# Antibody Fv edits against a bacterial STAS domain-containing protein

Target, a bacterial STAS domain-containing protein: MFRVKQVRDVSVIDTEGELSRNNMHIFENILEHLSQSDCRNVVLNLGKLRHLDYRLVQRIVDRVIQFQCDGGDLKMANASMYIRQILQAMGVEEEMYGTVEEALLSFLQGEPSGELQ

Starting Fv, numbered sequentially along each chain: VH: EVQLVESGGGVVQPGGSLRLSCAASGFTFSSYNMHWVRQAPGKGLEWVSVIFNFDGSTYYADSVKGRFSISRDDSKNSLYLQMNSLRTEDTALYYCAKDGLLTSKRYVVHGYLLDVWGQGTTVTVSS VL: QSVLTQPPSASGTPGQRVTISCSGSSSNSGFFSVNWYQQLPGTAPKLLIYSYQLRPSGVPDRFSGSKSGTSASLAISGLQSEDEADYYCAALDDDLGLVFGGGTKLTVL

Folding the sequences together gives this model.
Amino acid sequence: MFRVKQVRDVSVIDTEGELSRNNMHIFENILEHLSQSDCRNVVLNLGKLRHLDYRLVQRIVDRVIQFQCDGGDLKMANASMYIRQILQAMGVEEEMYGTVEEALLSFLQGEPSGELQ
Amino acid sequence: EVQLVESGGGVVQPGGSLRLSCAASGFTFSSYNMHWVRQAPGKGLEWVSVIFNFDGSTYYADSVKGRFSISRDDSKNSLYLQMNSLRTEDTALYYCAKDGLLTSKRYVVHGYLLDVWGQGTTVTVSS
Amino acid sequence: QSVLTQPPSASGTPGQRVTISCSGSSSNSGFFSVNWYQQLPGTAPKLLIYSYQLRPSGVPDRFSGSKSGTSASLAISGLQSEDEADYYCAALDDDLGLVFGGGTKLTVL
């Protein structure tokens, strides 16, 4: 399940349950809508995510690249140890924020992820 | 200096078996997913199989599922394709290919991009 | 199953700009990252473009990629005789299979 909220000029996507082949299209449609609405900065809140299909990590990173090419960013935050281990095994070893607040703050400083660890 | 060298191709009869090998050098083999891709004479590229470095899981094109088996031996920097119940439509040049890295500002992940290919080994299935 | 459709052929004269399209039909979900491969006669394929528009090191900037919806395009500007080759688009299927387009034979006239 996905919920979107605004914090100033940053969109926060709360994820709950799973991210899998069955709902990846819903997630991607949300990202497309945000991009068309001039929302350039996005935080993916992984705090209530219990399962991530590791095969989708590359698709998530492709969307990060697309946001970065458009002058924004898509940042991941608040992952459990289980979700973090999946992401790290797929090559997402740094640049995850411990909290949503840390990710939000990183946009104010205009730097790559990881500076506010 | 990254190199992939296929071997083990040959001529076999329909219903026969053949095992292809790919020797890898110039990179940390165990860190990458590996693929087989084939090309029938005068035809386009057809993906055959992948083996993931993360958990050793394997995936196959429908055209070979149940007949082909991909495997790897990281201690020997080697990729294999066991081909059973061969058919004339399996006649092709078989390439070994390395999955590459997808890089953003802050992420380096294994992408689904074949950044290094071998020269291929020819398999001919005929009576 | 996802299918990637390319024109079977394209042509141009030296110095011109040529585009090659790649249209996808999704069996399960939205956009997939599209890569492009060049296959010169008698050689193994070579990665040309990845993630729709990014170039690996060593690929000239006259090769460019773009996306629009479920479609991708490869553009070759300043066409040269050595660009005569087969060009394949590719994308990851939802079933973790890699899908190649049928290929486009580019002729330099």

The structures are computed, and every binding effect is a prediction drawn from them rather than a measurement.

## Candidate 1: VH Ser104Gln + VL Ser33Trp

VH Ser104Gln + VL Ser33Trp probably impaired binding severely relative to the starting design, the initial baseline. VH Ser104 had rested against target Ile65, and VL Ser33 had hydrogen-bonded to target Asp62. The candidate could not be placed reliably on the target. Crowding by either larger side chain was plausible.

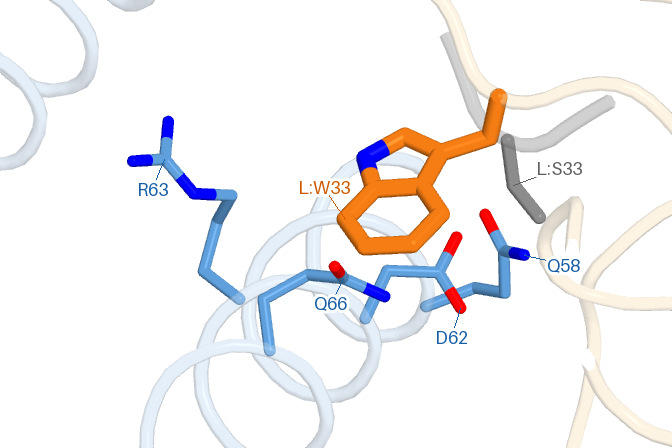
VL Ser33Trp overlaid on the baseline pose near target Asp62, Arg63 and Gln66, with the old side chain gray, the new one orange and target residues blue. These views use one predicted model apiece and draw its polar contacts as dashes; the text counts only contacts that most of the models share.

## Candidate 2: VH Val108Tyr

VH Val108Tyr was flagged for a large predicted affinity loss. The CDR-H3 valine had only grazed target Met90, Gly91 and Val92, yet tyrosine left no dependable binding mode. Light contact evidently did not guarantee room for an aromatic ring.

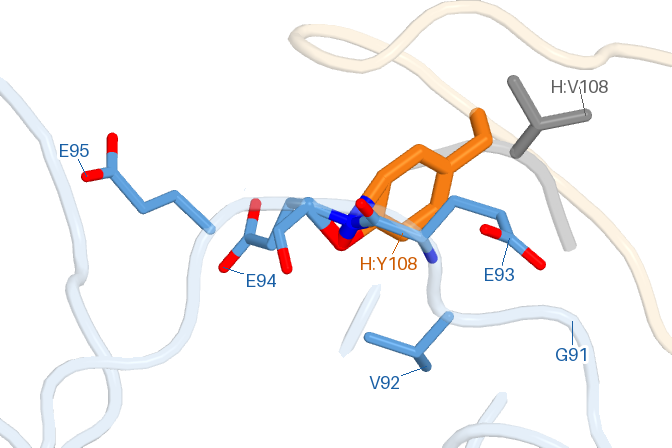
VH Val108Tyr beside target Gly91, Val92 and Glu94.

## Candidate 3: VH Tyr112Asn

For VH Tyr112Asn, predicted affinity stayed about level with the baseline. The CDR-H3 tyrosine had packed against target Gln58, which asparagine scarcely reached. That packing appeared dispensable, but the edit was not kept.

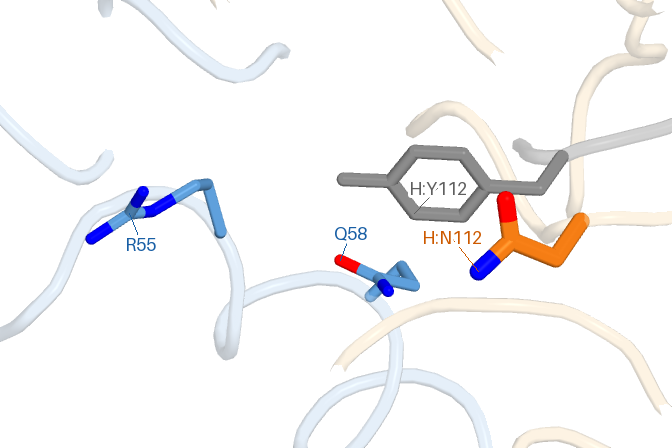
VH Tyr112Asn near target Arg55 and Gln58.

## Candidate 4: VH Asp55Trp + VH Tyr107Pro

By the model's reckoning, VH Asp55Trp + VH Tyr107Pro bound far more weakly than the baseline. VH Asp55 had brushed target Tyr54, while VH Tyr107 had covered a hydrophobic patch of target Val61, Val64, Met76 and Val92. No convincing complex emerged. Added bulk in CDR-H2, lost packing or proline's constraint on CDR-H3 could each have contributed.

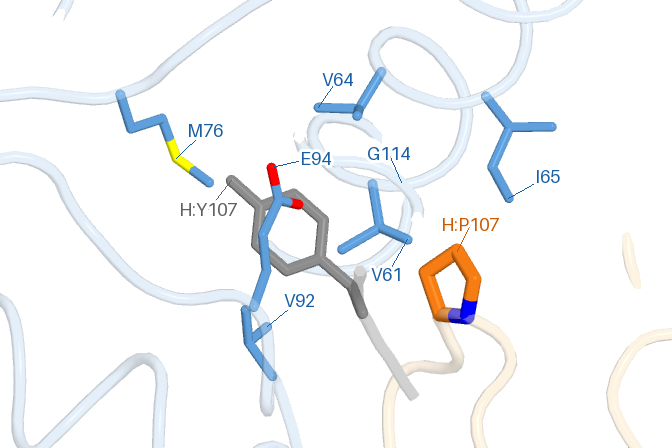
VH Tyr107Pro among target Val61, Val64, Met76 and Val92.

## Candidate 5: VH Asn53Phe + VL Leu92Asp

VH Asn53Phe + VL Leu92Asp was a predicted gain for binding and became the baseline. In CDR-L3, leucine had hardly met target Gln58, whereas aspartate hydrogen-bonded to it and formed a salt bridge with target Arg59. VH position 53 made no persistent contact either way. Charge pairing was the visible explanation, although the phenylalanine could have acted indirectly.

Elsewhere, VL Gln53 and VL Leu54 gained packing on target Cys69 and Ile65, respectively. VH Tyr112 lost its packing on target Gln58, and VL Asp95 its salt bridge to target Arg21.

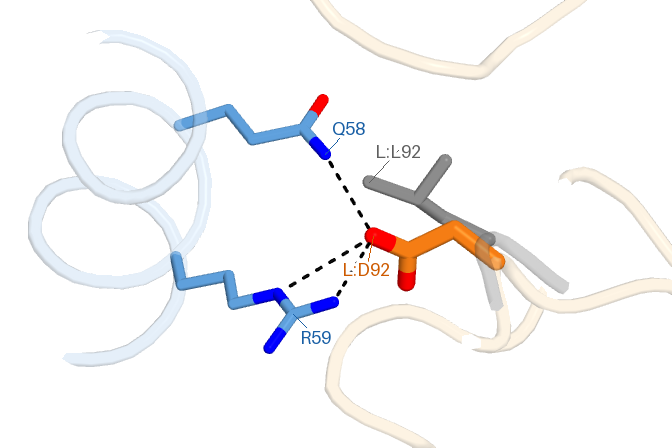
VL Leu92Asp beside target Gln58 and Arg59.

## Candidate 6: VH Leu102Asn + VH Gly111Ser

VH Leu102Asn + VH Gly111Ser probably weakened binding greatly. VH Leu102 had lain along a target helix, against Gln58, Val61, Asp62 and Ile65, while VH Gly111 had skimmed target Gln58. The candidate's placement was uncertain. Asparagine may have suited that partly nonpolar surface poorly, or CDR-H3 may have needed glycine's flexibility.

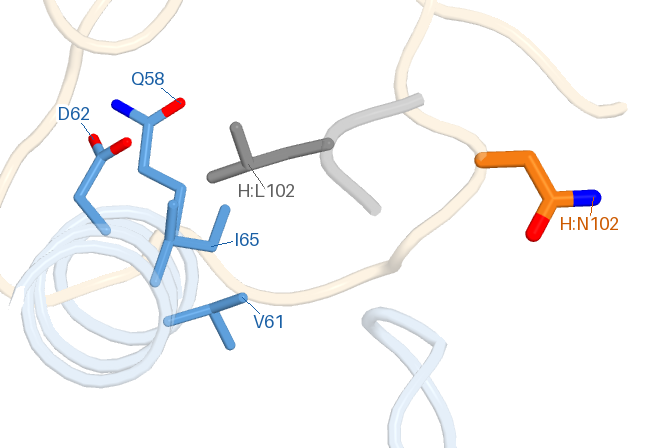
VH Leu102Asn overlaid on the baseline pose by target Gln58, Val61, Asp62 and Ile65.

## Candidate 7: VH Tyr107Ala

VH Tyr107Ala was flagged as making little difference to predicted affinity and was not kept. Of the tyrosine's hydrophobic partners, alanine retained only target Val92, and VL Leu54 also came off target Ile65. A new backbone-to-backbone hydrogen bond between VH Val108 and target Gly91 may have compensated. The ring was less necessary than its extensive packing suggested.

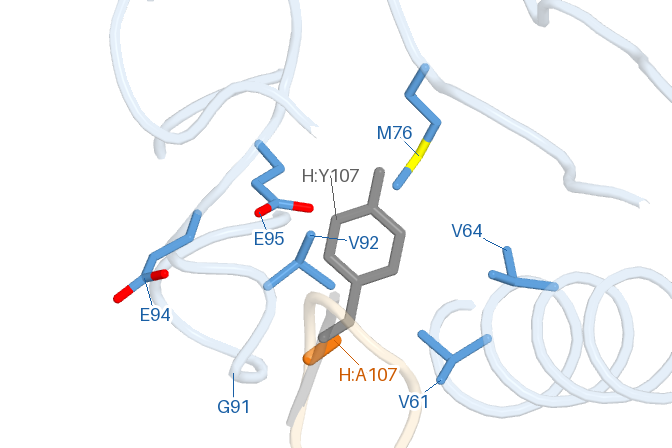
VH Tyr107Ala near target Val61, Met76, Gly91 and Val92.

## Candidate 8: VH Lys105Pro + VH Val108Thr

With VH Lys105Pro + VH Val108Thr, computed affinity declined from the baseline. Proline preserved the lysine's packing on target Gln68 but lost the backbone hydrogen bond to it. Threonine, like valine, only brushed target Met90 and Gly91. Proline, which has no backbone NH, was the likelier cause, though it was not tested alone.

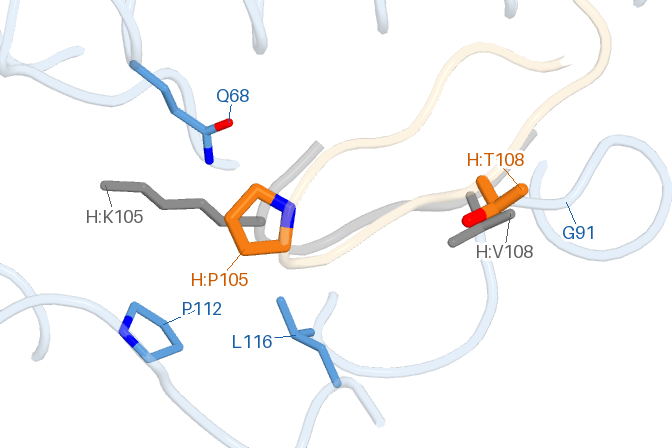
VH Lys105Pro + VH Val108Thr with target Gln68 and Gly91.

## Candidate 9: VL Ser51Pro + VL Leu54Val

The model rated VL Ser51Pro + VL Leu54Val a much weaker binder than the baseline. In CDR-L2, the serine had hydrogen-bonded to target Asp62 and the leucine had leaned on target Ile65. The candidate found no trustworthy orientation. Proline removed a hydroxyl and could have distorted the loop, while valine shortened its reach.

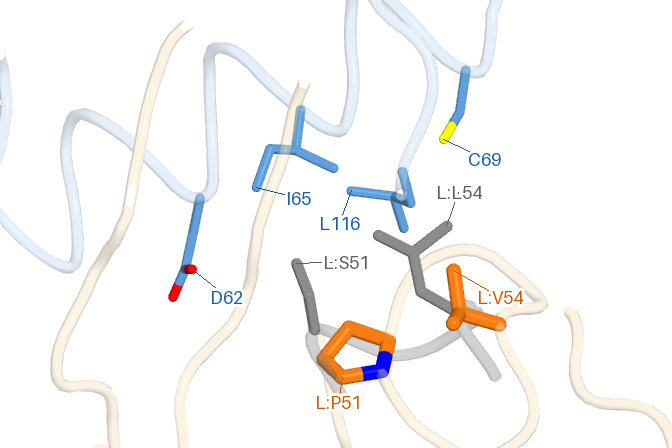
VL Ser51Pro + VL Leu54Val near target Asp62, Ile65 and Cys69.

## Candidate 10: VH Thr103Lys + VL Gln53Arg

VH Thr103Lys + VL Gln53Arg was a large predicted gain and became the baseline. The CDR-L2 arginine kept glutamine's packing on target Cys69, adding a salt bridge to target Asp70 and a hydrogen bond to the backbone of target Gln66. VH position 103 remained marginal to target Ile65, and VL Leu54 lost its packing there. Arginine's length and charge seemed well matched to this acidic helix end, although the lysine's share was unknown.

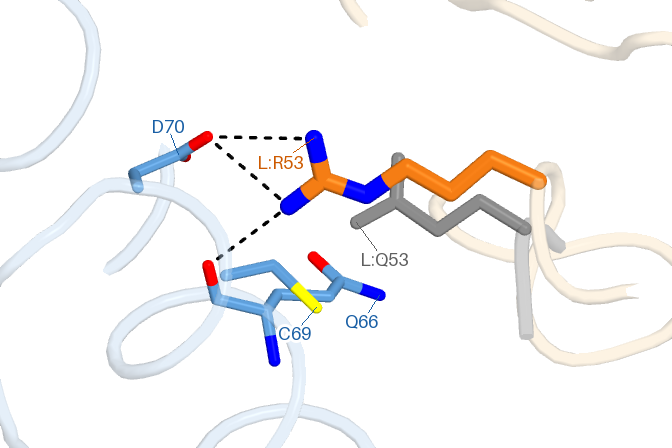
VL Gln53Arg beside target Gln66, Cys69 and Asp70.

## Candidate 11: VH Ser104Ala

VH Ser104Ala probably impaired binding. Both residues packed against target Ile65, and a like-charge approach between VL Lys67 and target Arg63 disappeared, so the contacts did not explain the decline. The hydroxyl may have helped shape CDR-H3.

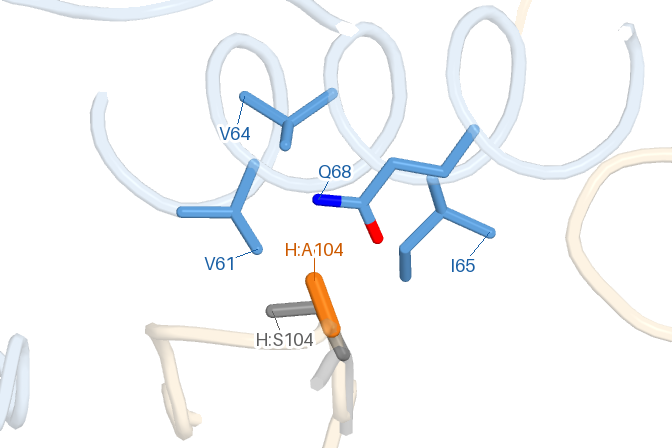
VH Ser104Ala near target Val64, Ile65 and Gln68.

## Candidate 12: VL Asp92Gly + VL Asp93Asn

VL Asp92Gly + VL Asp93Asn was flagged for a predicted affinity loss. In this baseline, VL Asp92 had formed salt bridges with target Arg21 and Arg59, and the VL Asp93 backbone had hydrogen-bonded to target Arg21. Neither replacement held a lasting contact.

The Fv shifted, costing CDR-H2 contacts with target Tyr54 and Arg55. VL Asp95 regained its salt bridge to target Arg21 and VL Phe32 packed on target Gln58, apparently without making up the difference. The acidic loop seemed to help position the whole Fv.

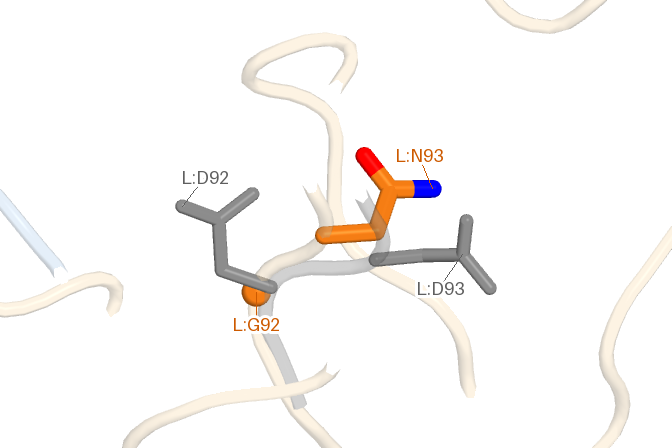
VL Asp92Gly + VL Asp93Asn, with the old binder overlaid on the new pose and no target residue near enough to draw.

## Candidate 13: VH Tyr112Asn

Predicted affinity for VH Tyr112Asn improved on the baseline this time, and the edit was carried forward. Tyrosine and asparagine both made only glancing contact with target Gln58, so no new interaction accounted for the gain. Unlike in candidate 3, the ring had no packing left to give up, which may have changed the balance.

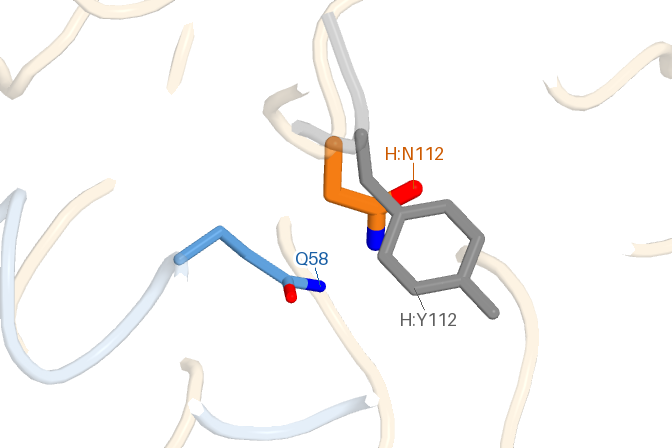
VH Tyr112Asn beside target Gln58.

## Candidate 14: VH Ser104Ala + VL Phe31Ser

As modelled, VH Ser104Ala + VL Phe31Ser bound much more weakly than the baseline. Alanine again kept the packing on target Ile65. VL Phe31 had made no stable contact, and serine merely skimmed target Glu28 and Arg59. However, VL Ser29 lost its contacts with target His25 and Arg59, and VL Phe32 came off target Glu28. VL Phe31 may have braced CDR-L1, its removal compounding the alanine's earlier predicted cost.

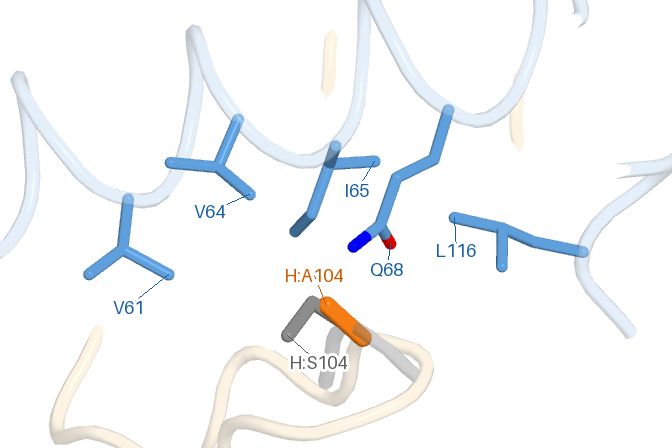
VH Ser104Ala among target Val61, Val64, Ile65 and Gln68.

## Candidate 15: VH Val108Pro + VL Asp94Asn

VH Val108Pro + VL Asp94Asn was a large predicted loss for binding. The neutral asparagine gave up aspartate's salt bridge to target Arg59 and only brushed target Arg21. Proline grazed target Gly91 but no longer Met90, while VH Val109 gained packing on target Val92. Both the missing charge and a stiffened CDR-H3 were plausible causes.

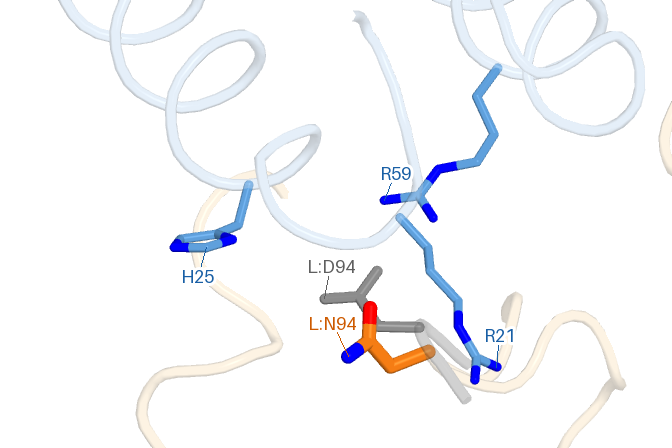
VL Asp94Asn near target Arg21, His25 and Arg59.

## Candidate 16: VH Asp55Asn + VH Tyr107Arg

VH Asp55Asn + VH Tyr107Arg probably impaired binding heavily. VH Asp55 had packed against and hydrogen-bonded to target Tyr54. VH Tyr107 had covered the hydrophobic patch and bonded to the backbone of target Glu95. No reliable complex resulted. Since alanine had been tolerated there, a charge on that nonpolar surface seemed a likelier problem than the missing ring. VH Asp55, also replaced in candidate 4, could have mattered too.

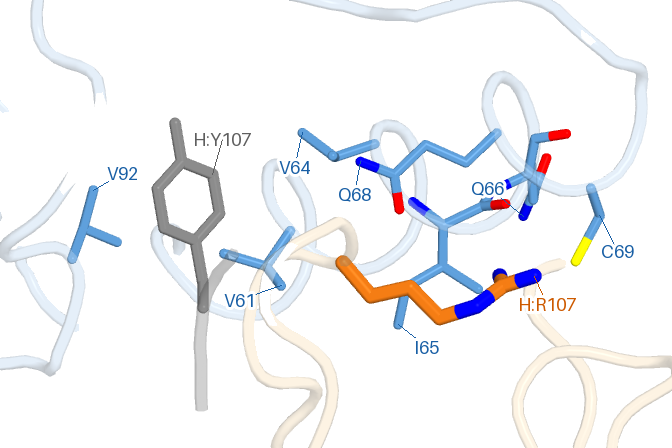
VH Tyr107Arg overlaid on the baseline pose near target Val61, Val64, Ile65 and Val92.

## Candidate 17: VH Lys105Arg + VH Val108Thr

VH Lys105Arg + VH Val108Thr was flagged as roughly neutral for predicted affinity and was not kept. Arginine retained both interactions with target Gln68, adding a salt bridge to target Asp73, packing on target Ser113 and Leu116, and a hydrogen bond to the backbone of target Pro112. Threonine stayed peripheral to target Met90 and Gly91. VL Asp92 gained a hydrogen bond to target Gln58, while VH Ser104 came off target Ile65.

The extra contacts brought no net benefit. The shared threonine strengthened the suspicion that proline had hurt candidate 8.

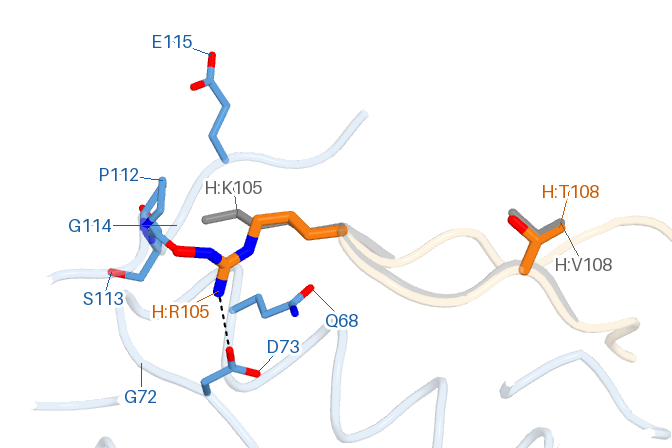
VH Lys105Arg + VH Val108Thr with target Gln68, Asp73, Pro112 and Ser113.

## The resulting design

Candidate 13 was the best overall, with a confidently modelled interface and far stronger predicted binding than the start. It carried VH Asn53Phe + VH Thr103Lys + VH Tyr112Asn + VL Gln53Arg + VL Leu92Asp.

Final Fv: VH: EVQLVESGGGVVQPGGSLRLSCAASGFTFSSYNMHWVRQAPGKGLEWVSVIFFFDGSTYYADSVKGRFSISRDDSKNSLYLQMNSLRTEDTALYYCAKDGLLKSKRYVVHGNLLDVWGQGTTVTVSS VL: QSVLTQPPSASGTPGQRVTISCSGSSSNSGFFSVNWYQQLPGTAPKLLIYSYRLRPSGVPDRFSGSKSGTSASLAISGLQSEDEADYYCAADDDDLGLVFGGGTKLTVL

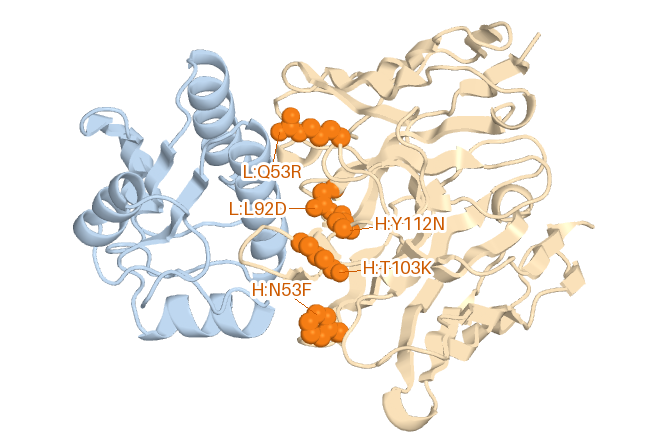
The final complex, with the target pale blue, the binder pale orange and side chains that differ from the start as orange spheres.

## What the predictions favored

The predictions favored complementary charge along the target helix spanning Arg59 to Asp70: aspartates at VL 92 and 94 for target Arg59, and arginine at VL 53 for target Asp70. Between them, the small hydroxyl side chains of VL Ser33 and VL Ser51 bonded to target Asp62. Most of this evidence came from paired edits.

In CDR-H3, the favored design set VH Leu102 and VH Val109 against the surface around target Val61 and Ile65, and kept the VH 105 backbone bond to target Gln68. Single edits favored serine over alanine at VH 104 and, in the later background, asparagine at VH 112. The hydrophobic patch accepted tyrosine or alanine at VH 107, and VH 108 suited a compact side chain such as valine. VH Arg106's salt bridges to target Asp73 and Glu95 were never tested, while CDR-H2 held target Tyr54 and Arg55 through aromatic and polar residues.

The predictions argued against tyrosine at VH 108 and, less directly, against neutralizing the CDR-L3 aspartates, replacing VH Asp55 or VL Phe31, enlarging the contact serines, putting charge on the hydrophobic patch, or introducing proline into the contact loops.